An arginine on one of the target's helices is the landmark of this site, a positive charge among many acidic side chains, with a loop rich in aromatic residues nearby. The target is elongation factor P hydroxylase from Gammaproteobacteria, and the binder is a three-helix miniprotein of 63 residues.

Target sequence: MTHQYPDIIDIFNQTFFESFNTKLELGADEPIYLPADEEIPHHRIVFARGFYASALHEIAHWCVAGPERRLLEDFGYWYEPDGRTESVQAEFEKVEIRPQAYEWIIATSAGFPFNVSCDNLHGDFEPDRLAFMNKVHSEVMGIFEAGLPPRVKMLSEALRSFYDVEPLCTSQFIVK

Starting binder: MNLFQRARKIFRENKDLSPFERYMKVKKVVEELEEKGEISEDVAIDLHIYAMRIMGVIKDEDQ

Co-folded model of the target and the binder:
């Protein structure tokens, strides 16, 4: 099974352009969300560097964003030049639980491997990756209990159809 | 003014505080609104993410 970013662009746009006036596109070095304006009358999710995982990460954040936030320009990157302190890292991880739970469900729907994103490359504080992964996993379990959010469900169905992936079940979501 | 504009206003009005301290002020407002049932959990999470991204754009030394 091959994962190429043009395919995720086509799948996303077929799924969401008519219903949400939103397109996914490849950008340069930094991700961004751009609401529709007079020059480009549709919203754009811009992912960076042509990595399939980068596209899924930005899509997942879009799936969390409510209607009011989707009217605003939004930057998709988080970077601290001197790294994050322990207190800032703790807050970063709290806000990232739901987006990364969505990302895990989306990735699994495409038959694509998932890894949590909690690195603190320039800081003195080392994140506990396994503890964060367990929190994301708990969120996934709760999402299956409550039912997939509408945009996640729509995309999951489209991805599973394209990649010939079986219906999802909780046993596929394993902390390693 | 919607709650996302209010979050930006808190950042603008508290430039004497570090970006993280401003984030924490937004977080406190969001938690109070959620506790009172004035916003849903989904909206609260959305606002926390937005405030975190504002904080990430602002440089401490440029204030």
């Amino acid at each position: 099974m091959t994962h190429q970013y043009p395919d995720i662009i086509d799948i996303f746009n077929q799924t969401f352009f008519e219903s949400f006036n939103t397109k996914l596109e490849l950008g340069a070095d930094e991700p961004i969300y751009l609401p529709a304006d007079e020059e480009i009358p549709h919203h754009r999710i811009v992912f960076a560097r042509g990595f399939y995982a980068s596209a899924l990460h930005e899509i997942a954040h879009w799936c969390v964003a409510g209607p009011e936030r989707r009217l605003l320009e939004d930057f998709g990157y988080w970077y601290e030049p001197d790294g994050r302190t322990e207190s800032v890292q703790a807050e970063f991880e709290k806000v990232e639980i739901r987006p990364q739970a969505y990302e895990w469900i989306i990735a699994t729907s495409a038959g694509f491997p998932f890894n949590v994103s909690c690195d603190n490359l320039h800081g003195d504080f080392e994140p506990d990756r396994l503890a964060f992964m367990n929190k994301v996993h708990s969120e996934v379990m709760g999402i299956f209990e409550a039912g997939l959010p509408p945009r996640v469900k729509m995309l999951s169905e489209a991805l599973r159809s394209f990649y010939d992936v079986e219906p999802l079940c909780t046993s596929q979501f394993i902390v390693k | 003014m919607n709650l996302f504009q209010r979050a930006r206003k808190i950042f603008r009005e508290n430039k004497d505080l570090s970006p993280f301290e401003r984030y924490m002020k937004v977080k406190k407002v969001v938690e109070e609104l959620e506790e009172k049932g004035e916003i849903s959990e989904d909206v609260a999470i959305d606002l926390h993410i937005y405030a975190m991204r504002i904080m990430g754009v602002i440089k401490d030394e440029d204030q």

Nothing here is measured in a laboratory: every structure and every effect comes from computation. Each round makes substitutions in the best design so far, the incumbent, and is judged against it.

## Round 1: Asp46

We change binder Asp46 to Ser. From helix 3, the aspartate rests against target Ala65 and Arg69, forms a salt bridge with that arginine, and hydrogen-bonds to the backbone of Gly66.

Where this substitution is made, predicted affinity falls steeply, and the starting design remains the incumbent. Serine keeps only a hydrogen bond to Arg69. Short and neutral, it probably cannot replace a carboxylate that pairs with a charge and a backbone group at once.

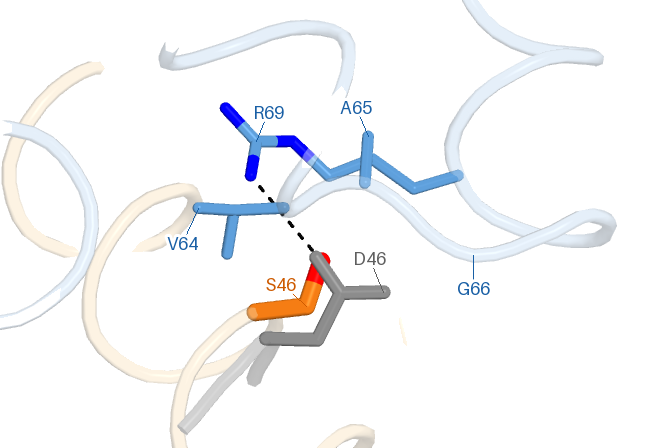
Asp46 to Ser near target Ala65, Gly66 and Arg69, with the old side chain gray, the new one orange and target residues blue. Only one of the repeated predictions is pictured each time, with dashes for its possible hydrogen bonds; some don't hold up in repeat predictions, and the text doesn't count them.

## Round 2: Phe20

Binder Phe20 to Lys replaces a helix 2 ring that lies across target Ser87, Val88 and Glu91.

In the presence of the lysine, modelled binding appears diminished, so we discard it. Lys20 touches only Val88 and makes no salt bridge with Glu91. A broad nonpolar face seems to cover this patch better than a slender, charged chain.

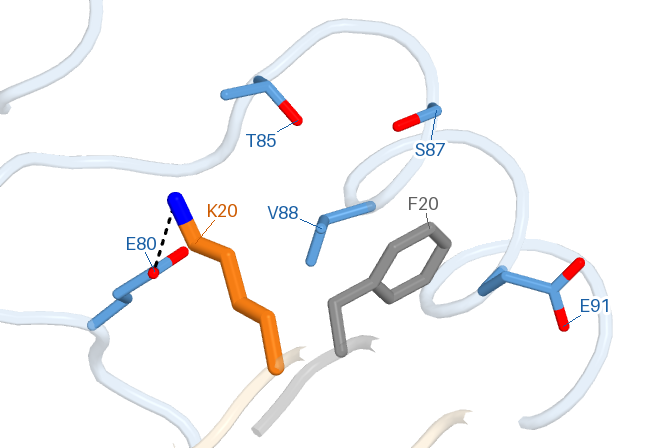
Phe20 to Lys, with target Ser87, Val88 and Glu91.

## Round 3: Leu3

Binder Leu3 to Trp alters a helix 1 residue that only grazes target Glu68.

Carrying the tryptophan, the binder is expected to attach about as firmly, and the incumbent stays. The larger ring also just grazes Glu68, so its extra surface apparently goes unused.

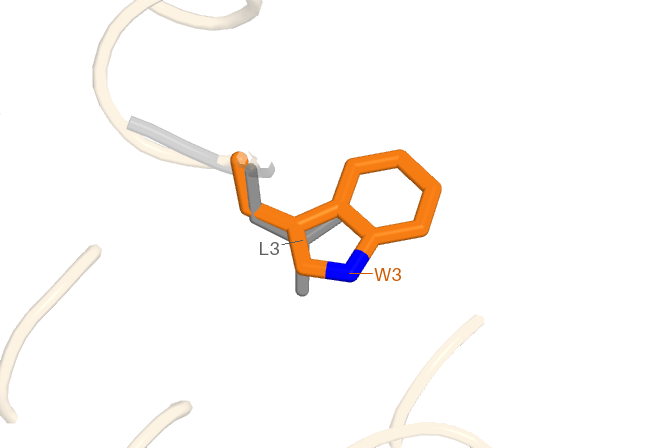
Leu3 to Trp, with no target residue close enough to be drawn.

## Round 4: Val57

We change binder Val57 to Ala, late in helix 3, where the valine leans on target Phe75.

With this substitution, predicted affinity climbs, and the variant becomes the incumbent. Alanine still touches Phe75. Elsewhere, binder Tyr50 gains contact with target Asp74 and a hydrogen bond to the Glu73 backbone, while binder Glu41 loses its salt bridge to target Arg98. Perhaps the smaller side chain lets the helix settle better against the target's loop.

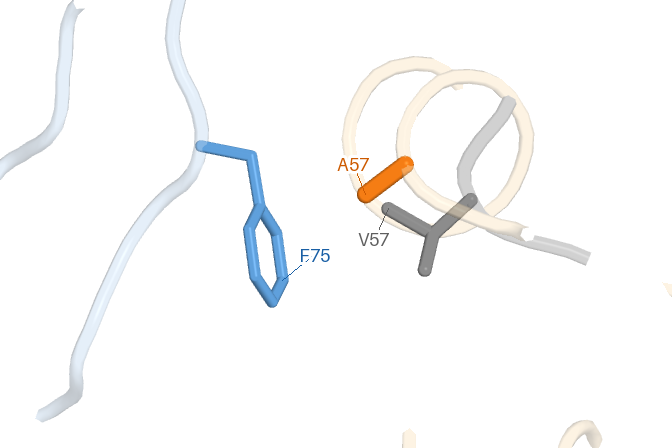
Val57 to Ala, beside target Phe75.

## Round 5: Met55

Binder Met55 to Trp changes a helix 3 residue that brushes target Trp78 and Val88.

In the presence of this tryptophan, computed binding appears weaker, and we keep methionine. The ring does pack against both target residues, but binder Tyr50 loses its backbone hydrogen bond and binder Met52 leaves target Phe92. The added bulk may win local contact by unseating its neighbors.

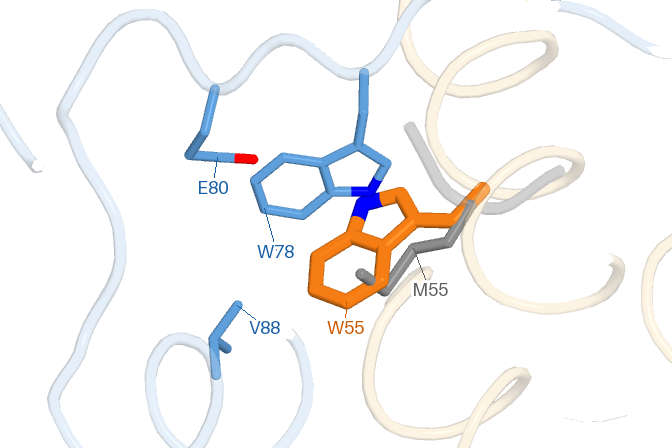
Met55 to Trp, with target Trp78, Glu80 and Val88.

## Round 6: Phe11, Glu34, Glu41 and Asp60

The binder takes Phe11 to Met in helix 1, Glu34 to Tyr in helix 2, and Glu41 to Tyr and Asp60 to Lys in helix 3. None of the old residues touches the target consistently.

Carrying these substitutions, the binder is predicted to attach more firmly, and all four pass into the new incumbent. Lys60 lies against target Trp78 and forms a salt bridge with Glu30. Binder Tyr41 skims target Arg98, while Met11 and Tyr34 make no lasting contact. The new charge pair is a plausible explanation, as is shedding negative charge near an acidic surface, but no substitution is tested alone.

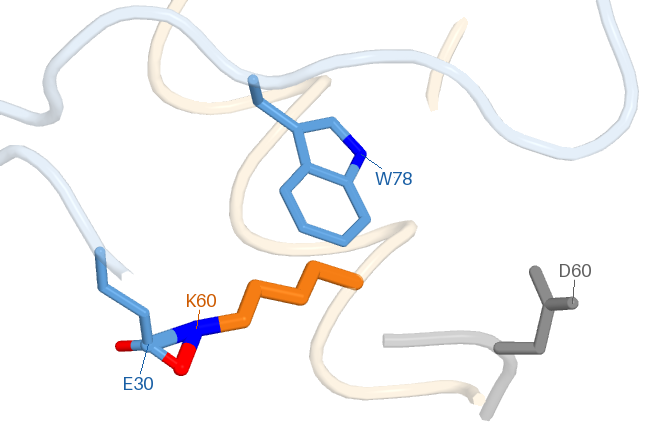
Asp60 to Lys near target Glu30 and Trp78, with the old binder laid onto the new pose.

## Round 7: Asp46, Ile49, Tyr50 and Met52

Binder helix 3 takes Asp46 to Glu, Ile49 to Thr, Tyr50 to Thr and Met52 to Phe. On the target, the aspartate holds Ala65, Gly66 and Arg69, and the isoleucine touches Val95 and Pro99. The tyrosine spans Arg69, Leu72, Glu73 and Asp74, and the methionine meets Glu91, Phe92 and Val95.

Where these substitutions are made, modelled affinity drops sharply, and none is kept. Glu46 retains the Gly66 bond but loses the salt bridge. Both threonines engage Arg69 alone, while Phe52 adds Val88. Lost charge pairing and thinner packing could each contribute.

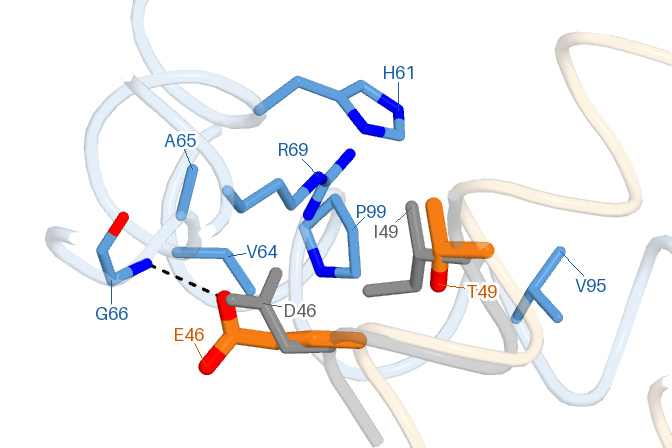
Asp46 to Glu and Ile49 to Thr, with target Gly66, Arg69, Val95 and Pro99.

## Round 8: Gly56

Binder Gly56 to Gln adds a side chain where helix 3 passes lightly by target Trp78.

In its presence, predicted binding appears unaffected, and glycine stays. The glutamine only skirts Trp78 and Phe92, which suggests there is room here but little for it to grip.

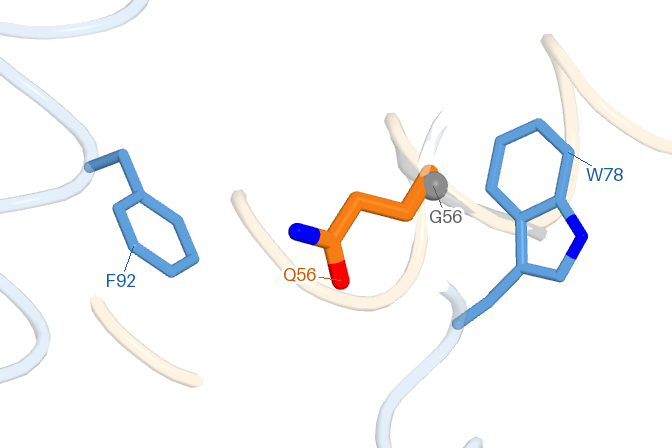
Gly56 to Gln, near target Trp78 and Phe92.

## Round 9: Gln5

We change binder Gln5 to Arg, in helix 1, where it rests on target Leu72.

Carrying arginine, the binder should by prediction attach with about equal firmness, so the incumbent stands. The Leu72 contact persists. Either side chain can presumably offer its methylene groups to leucine, and the new charge finds no partner.

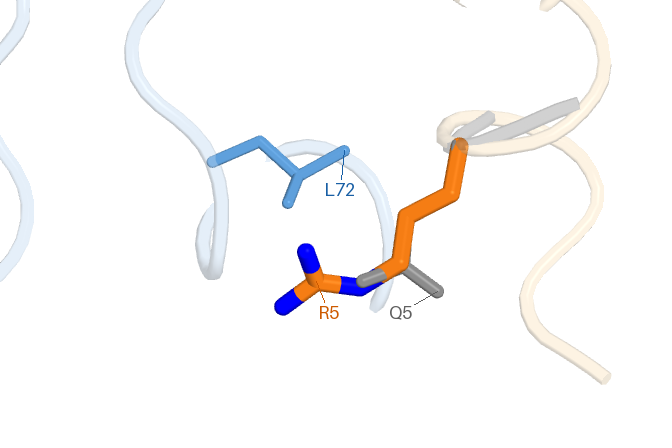
Gln5 to Arg, beside target Leu72.

## Round 10: Asn2, Phe4, Tyr23 and Lys60

The binder takes Asn2 to His, Phe4 to Leu, Tyr23 to Gln and Lys60 to Arg. Near the N terminus, the asparagine touches target Glu68 and the phenylalanine covers Glu68 and Arg69. The helix 2 tyrosine lies on target Glu91, and the lysine holds Glu30 and Trp78.

With these substitutions, computed affinity plunges, and we discard the set. Leu4 keeps its partners, but His2 and Gln23 lose steady contact. Arg60 moves to target Phe75, giving up the salt bridge despite retaining the charge. The cost may be spread over several of these losses.

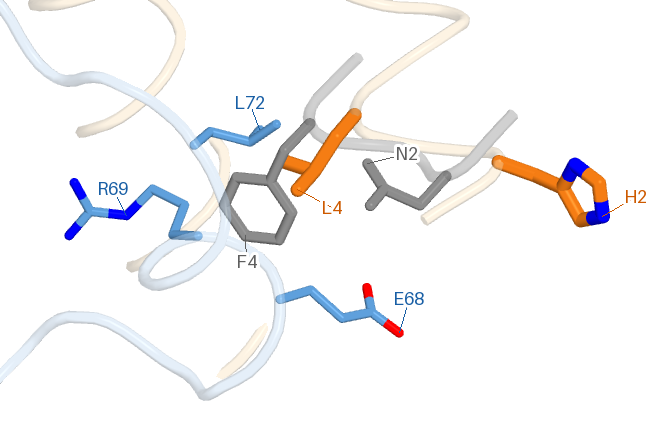
Phe4 to Leu and Asn2 to His, with target Glu68, Arg69 and Leu72.

## Round 11: Ile49

Binder Ile49 to Tyr replaces the mid-helix residue that sits against target Val95 and Pro99.

In the presence of the tyrosine, modelled binding appears greatly diminished, and isoleucine stays. The new side chain hydrogen-bonds to target His61 and contacts Arg69 and Pro99. However, binder Lys27 loses its salt bridge to target Glu91, and binder Ile45 and Met52 leave target Arg98 and Phe92, respectively. The ring is probably too large, wedging the neighboring surfaces apart.

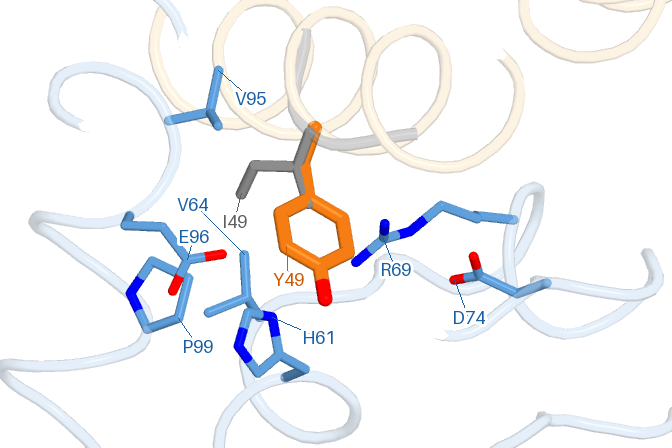
Ile49 to Tyr, among target His61, Arg69, Val95 and Pro99.

## Round 12: Met52

We change binder Met52 to Arg. The methionine nestles against target Glu91, Phe92 and Val95.

Carrying this substitution, the binder is expected to attach far less firmly, so it is dropped. Arginine keeps Val95 and reaches a salt bridge with target Asp119, but abandons Glu91 and Phe92. The charge pair apparently cannot repay the loss of nonpolar packing.

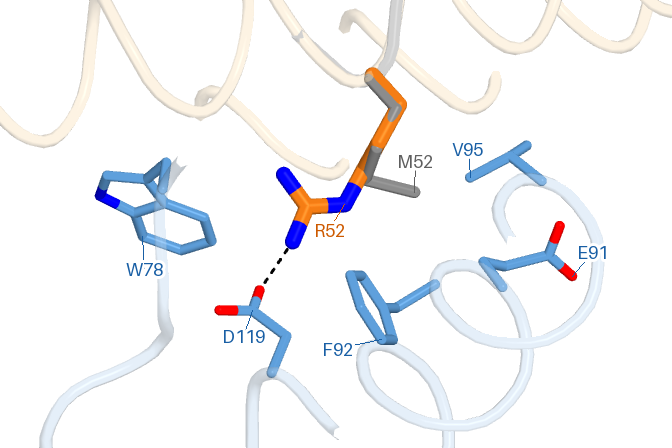
Met52 to Arg, with target Glu91, Phe92, Val95 and Asp119.

## Round 13: Arg12, Tyr23, Lys27 and Arg53

The binder takes Arg12 to His, Tyr23 to Leu, Lys27 to Tyr and Arg53 to Asn. Arg12, in helix 1, brushes target Phe75. From helix 2, Tyr23 and Lys27 touch target Glu91, the lysine through a salt bridge. Arg53, in helix 3, pairs with target Glu58 and Asp74, hydrogen-bonds to His61 and the Phe75 backbone, and lies against Gly76.

Where these substitutions are made, predicted affinity declines, and the incumbent holds. His12 and Leu23 make no steady contact, and Tyr27 simply rests on Glu91. Asn53 hydrogen-bonds to Asp74 and the Phe75 backbone but no longer reaches Glu58 or His61. The lost salt bridges are a likely cost, though we cannot apportion it.

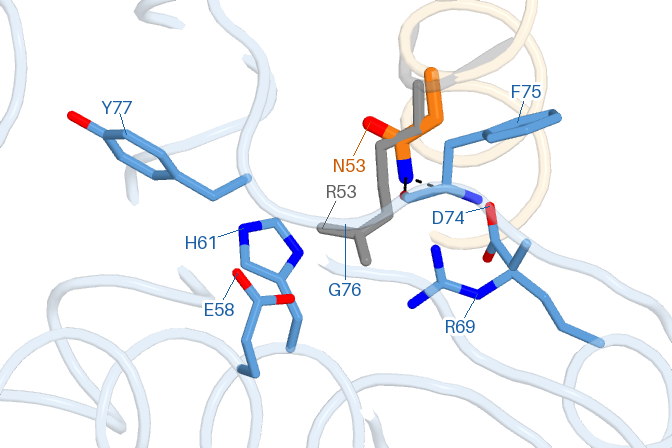
Arg53 to Asn, with target Glu58, His61, Asp74 and Phe75.

## Round 14: Ile49

Binder Ile49 to Asp puts a carboxylate in place of the hydrocarbon touching target Val95 and Pro99.

In its presence, computed binding appears enhanced, and this variant becomes the incumbent. Asp49 forms a salt bridge with target Arg69, hydrogen-bonds to His61, and contacts Val64 and Val95. These gains seem to outweigh the nearby negative charge of target Glu96 and the loss of binder Arg53's pairing with target Asp74. Tyrosine also bonded to His61, so compact size and charge probably make the difference.

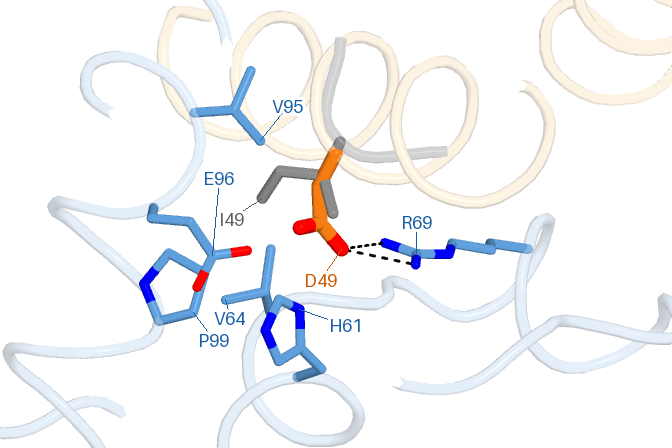
Ile49 to Asp, with target His61, Val64, Arg69, Val95 and Glu96.

## Round 15: Met24, Asp46, Asp49 and Tyr50

The binder takes Met24 to Tyr, Asp46 to Tyr, Asp49 to Leu and Tyr50 to Thr. The helix 2 methionine touches target Glu91, both aspartates pair with Arg69, and the tyrosine lies over Arg69 and the adjoining loop.

Carrying this set, the binder is predicted to attach much less firmly, and we discard it. No reliable bound arrangement emerges, so new contacts cannot be read. Removing both acidic partners of Arg69 is a reasonable suspect, but an unproven one.

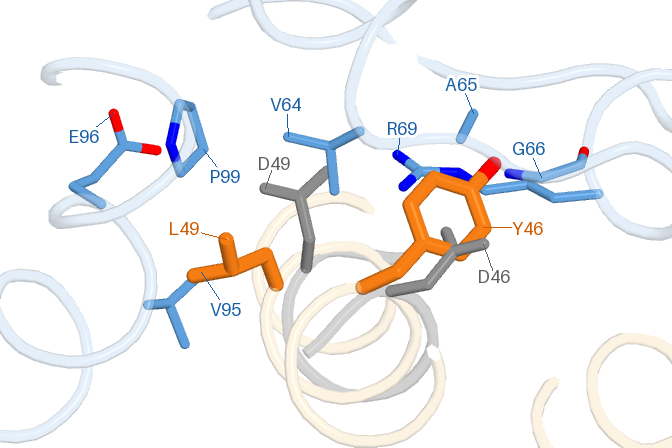
Asp46 to Tyr and Asp49 to Leu near target Gly66, Arg69 and Val95, with the variant laid onto the earlier design's pose.

## Round 16: Ile45

Binder Ile45 to Val shortens a helix 3 side chain that leans on target Arg98.

Where this substitution is made, modelled affinity is essentially preserved, and the incumbent is unchanged. Valine keeps the contact, so the extra carbon seems dispensable.

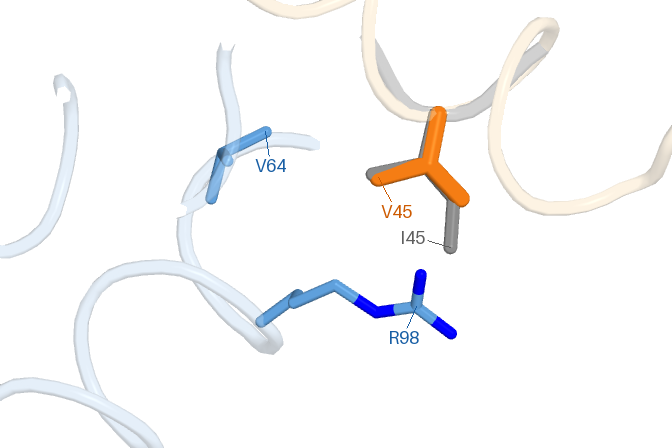
Ile45 to Val, with target Val64 and Arg98.

## Round 17: Gln5, Asp42, Asp46 and Lys60

The binder takes Gln5 to Arg, Asp42 to Glu, Asp46 to His and Lys60 to Phe. The glutamine touches target Leu72, and the other three form salt bridges with target Arg98, Arg69 and Glu30, respectively.

In the presence of these substitutions, predicted binding appears severely diminished, and none is kept. The binder's placement is too uncertain to assign contacts. Arg5 was harmless alone in round 9, whereas round 1 makes the loss of Asp46 a likely contributor.

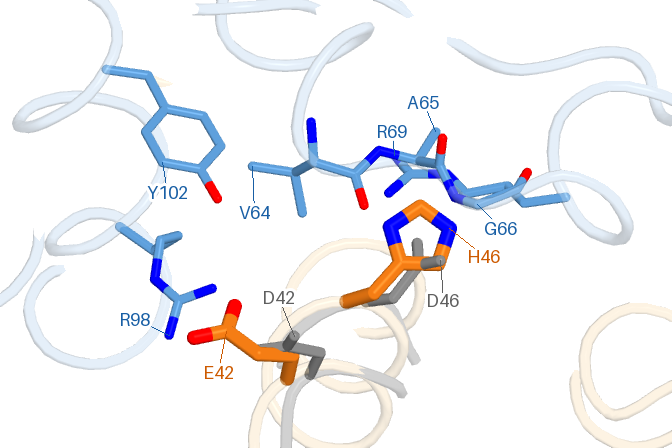
Asp46 to His and Asp42 to Glu near target Gly66, Arg69 and Arg98, with the variant laid onto the earlier design's pose.

## Round 18: Tyr34, His48, Asp49 and Lys60

The binder takes Tyr34 to Glu, His48 to Lys, Asp49 to Phe and Lys60 to Asp. The tyrosine has no steady partner, and the helix 3 histidine grazes target Val95. The aspartate engages target His61 and Arg69, and the lysine holds Glu30 and Trp78.

Carrying these substitutions, the binder is expected to attach far more weakly, so the incumbent stands. Glu34 and Lys48 change little locally, while Asp60 loses contact. Phe49 packs against target His61, Arg69, Val95 and Pro99 without the polar bonds, and binder Ile45 leaves target Arg98. This resembles the crowding inferred for Tyr49, though the reversed charge at position 60 may also matter.

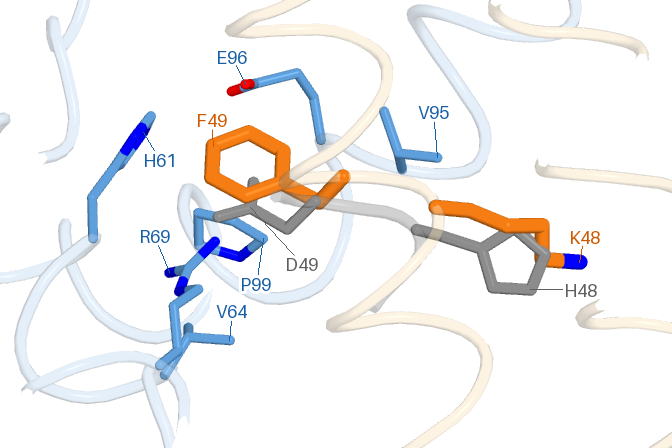
Asp49 to Phe and His48 to Lys, with target His61, Arg69, Val95 and Pro99.

## What the target asks of a binder

The best design overall comes from round 14 and is predicted to bind far better than the start, with a confidently modelled interface. It carries Phe11 to Met, Glu34 to Tyr, Glu41 to Tyr, Ile49 to Asp, Val57 to Ala and Asp60 to Lys.

Final binder: MNLFQRARKIMRENKDLSPFERYMKVKKVVEELYEKGEISYDVAIDLHDYAMRIMGAIKKEDQ

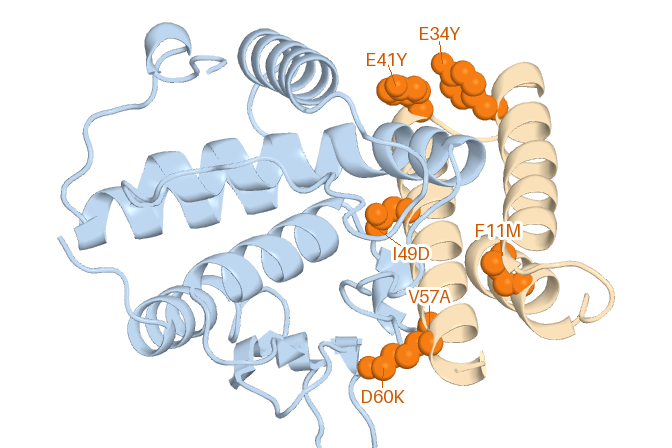
The final complex, with the target pale blue, the binder pale orange and the side chains that differ from the start as orange spheres.

The predictions favor an interface built on binder helix 3, with short acidic side chains at positions 46 and 49. Both pair with target Arg69, the first also bonding to the Gly66 backbone and the second to His61. They favor nonpolar packing from binder Met52 against target Phe92 and Val95, an aromatic ring at binder position 20 over target Ser87, Val88 and Glu91, and a small alanine at binder position 57 against target Phe75.

Binder Tyr50 along the target's loop, and binder Lys27, Arg53 and Lys60 opposite target Glu91, Glu58 and Glu30, also look worth keeping, although they are only ever changed in groups. Binder positions 3, 5, 45 and 56 tolerate the substitutions tried without a predicted gain.

The predictions disfavor replacing Asp46, putting large rings at binder positions 49 or 55, and placing positive charges at binder positions 20 or 52. On this target, they suggest, a new contact helps only if it does not cost the more valuable ones around it.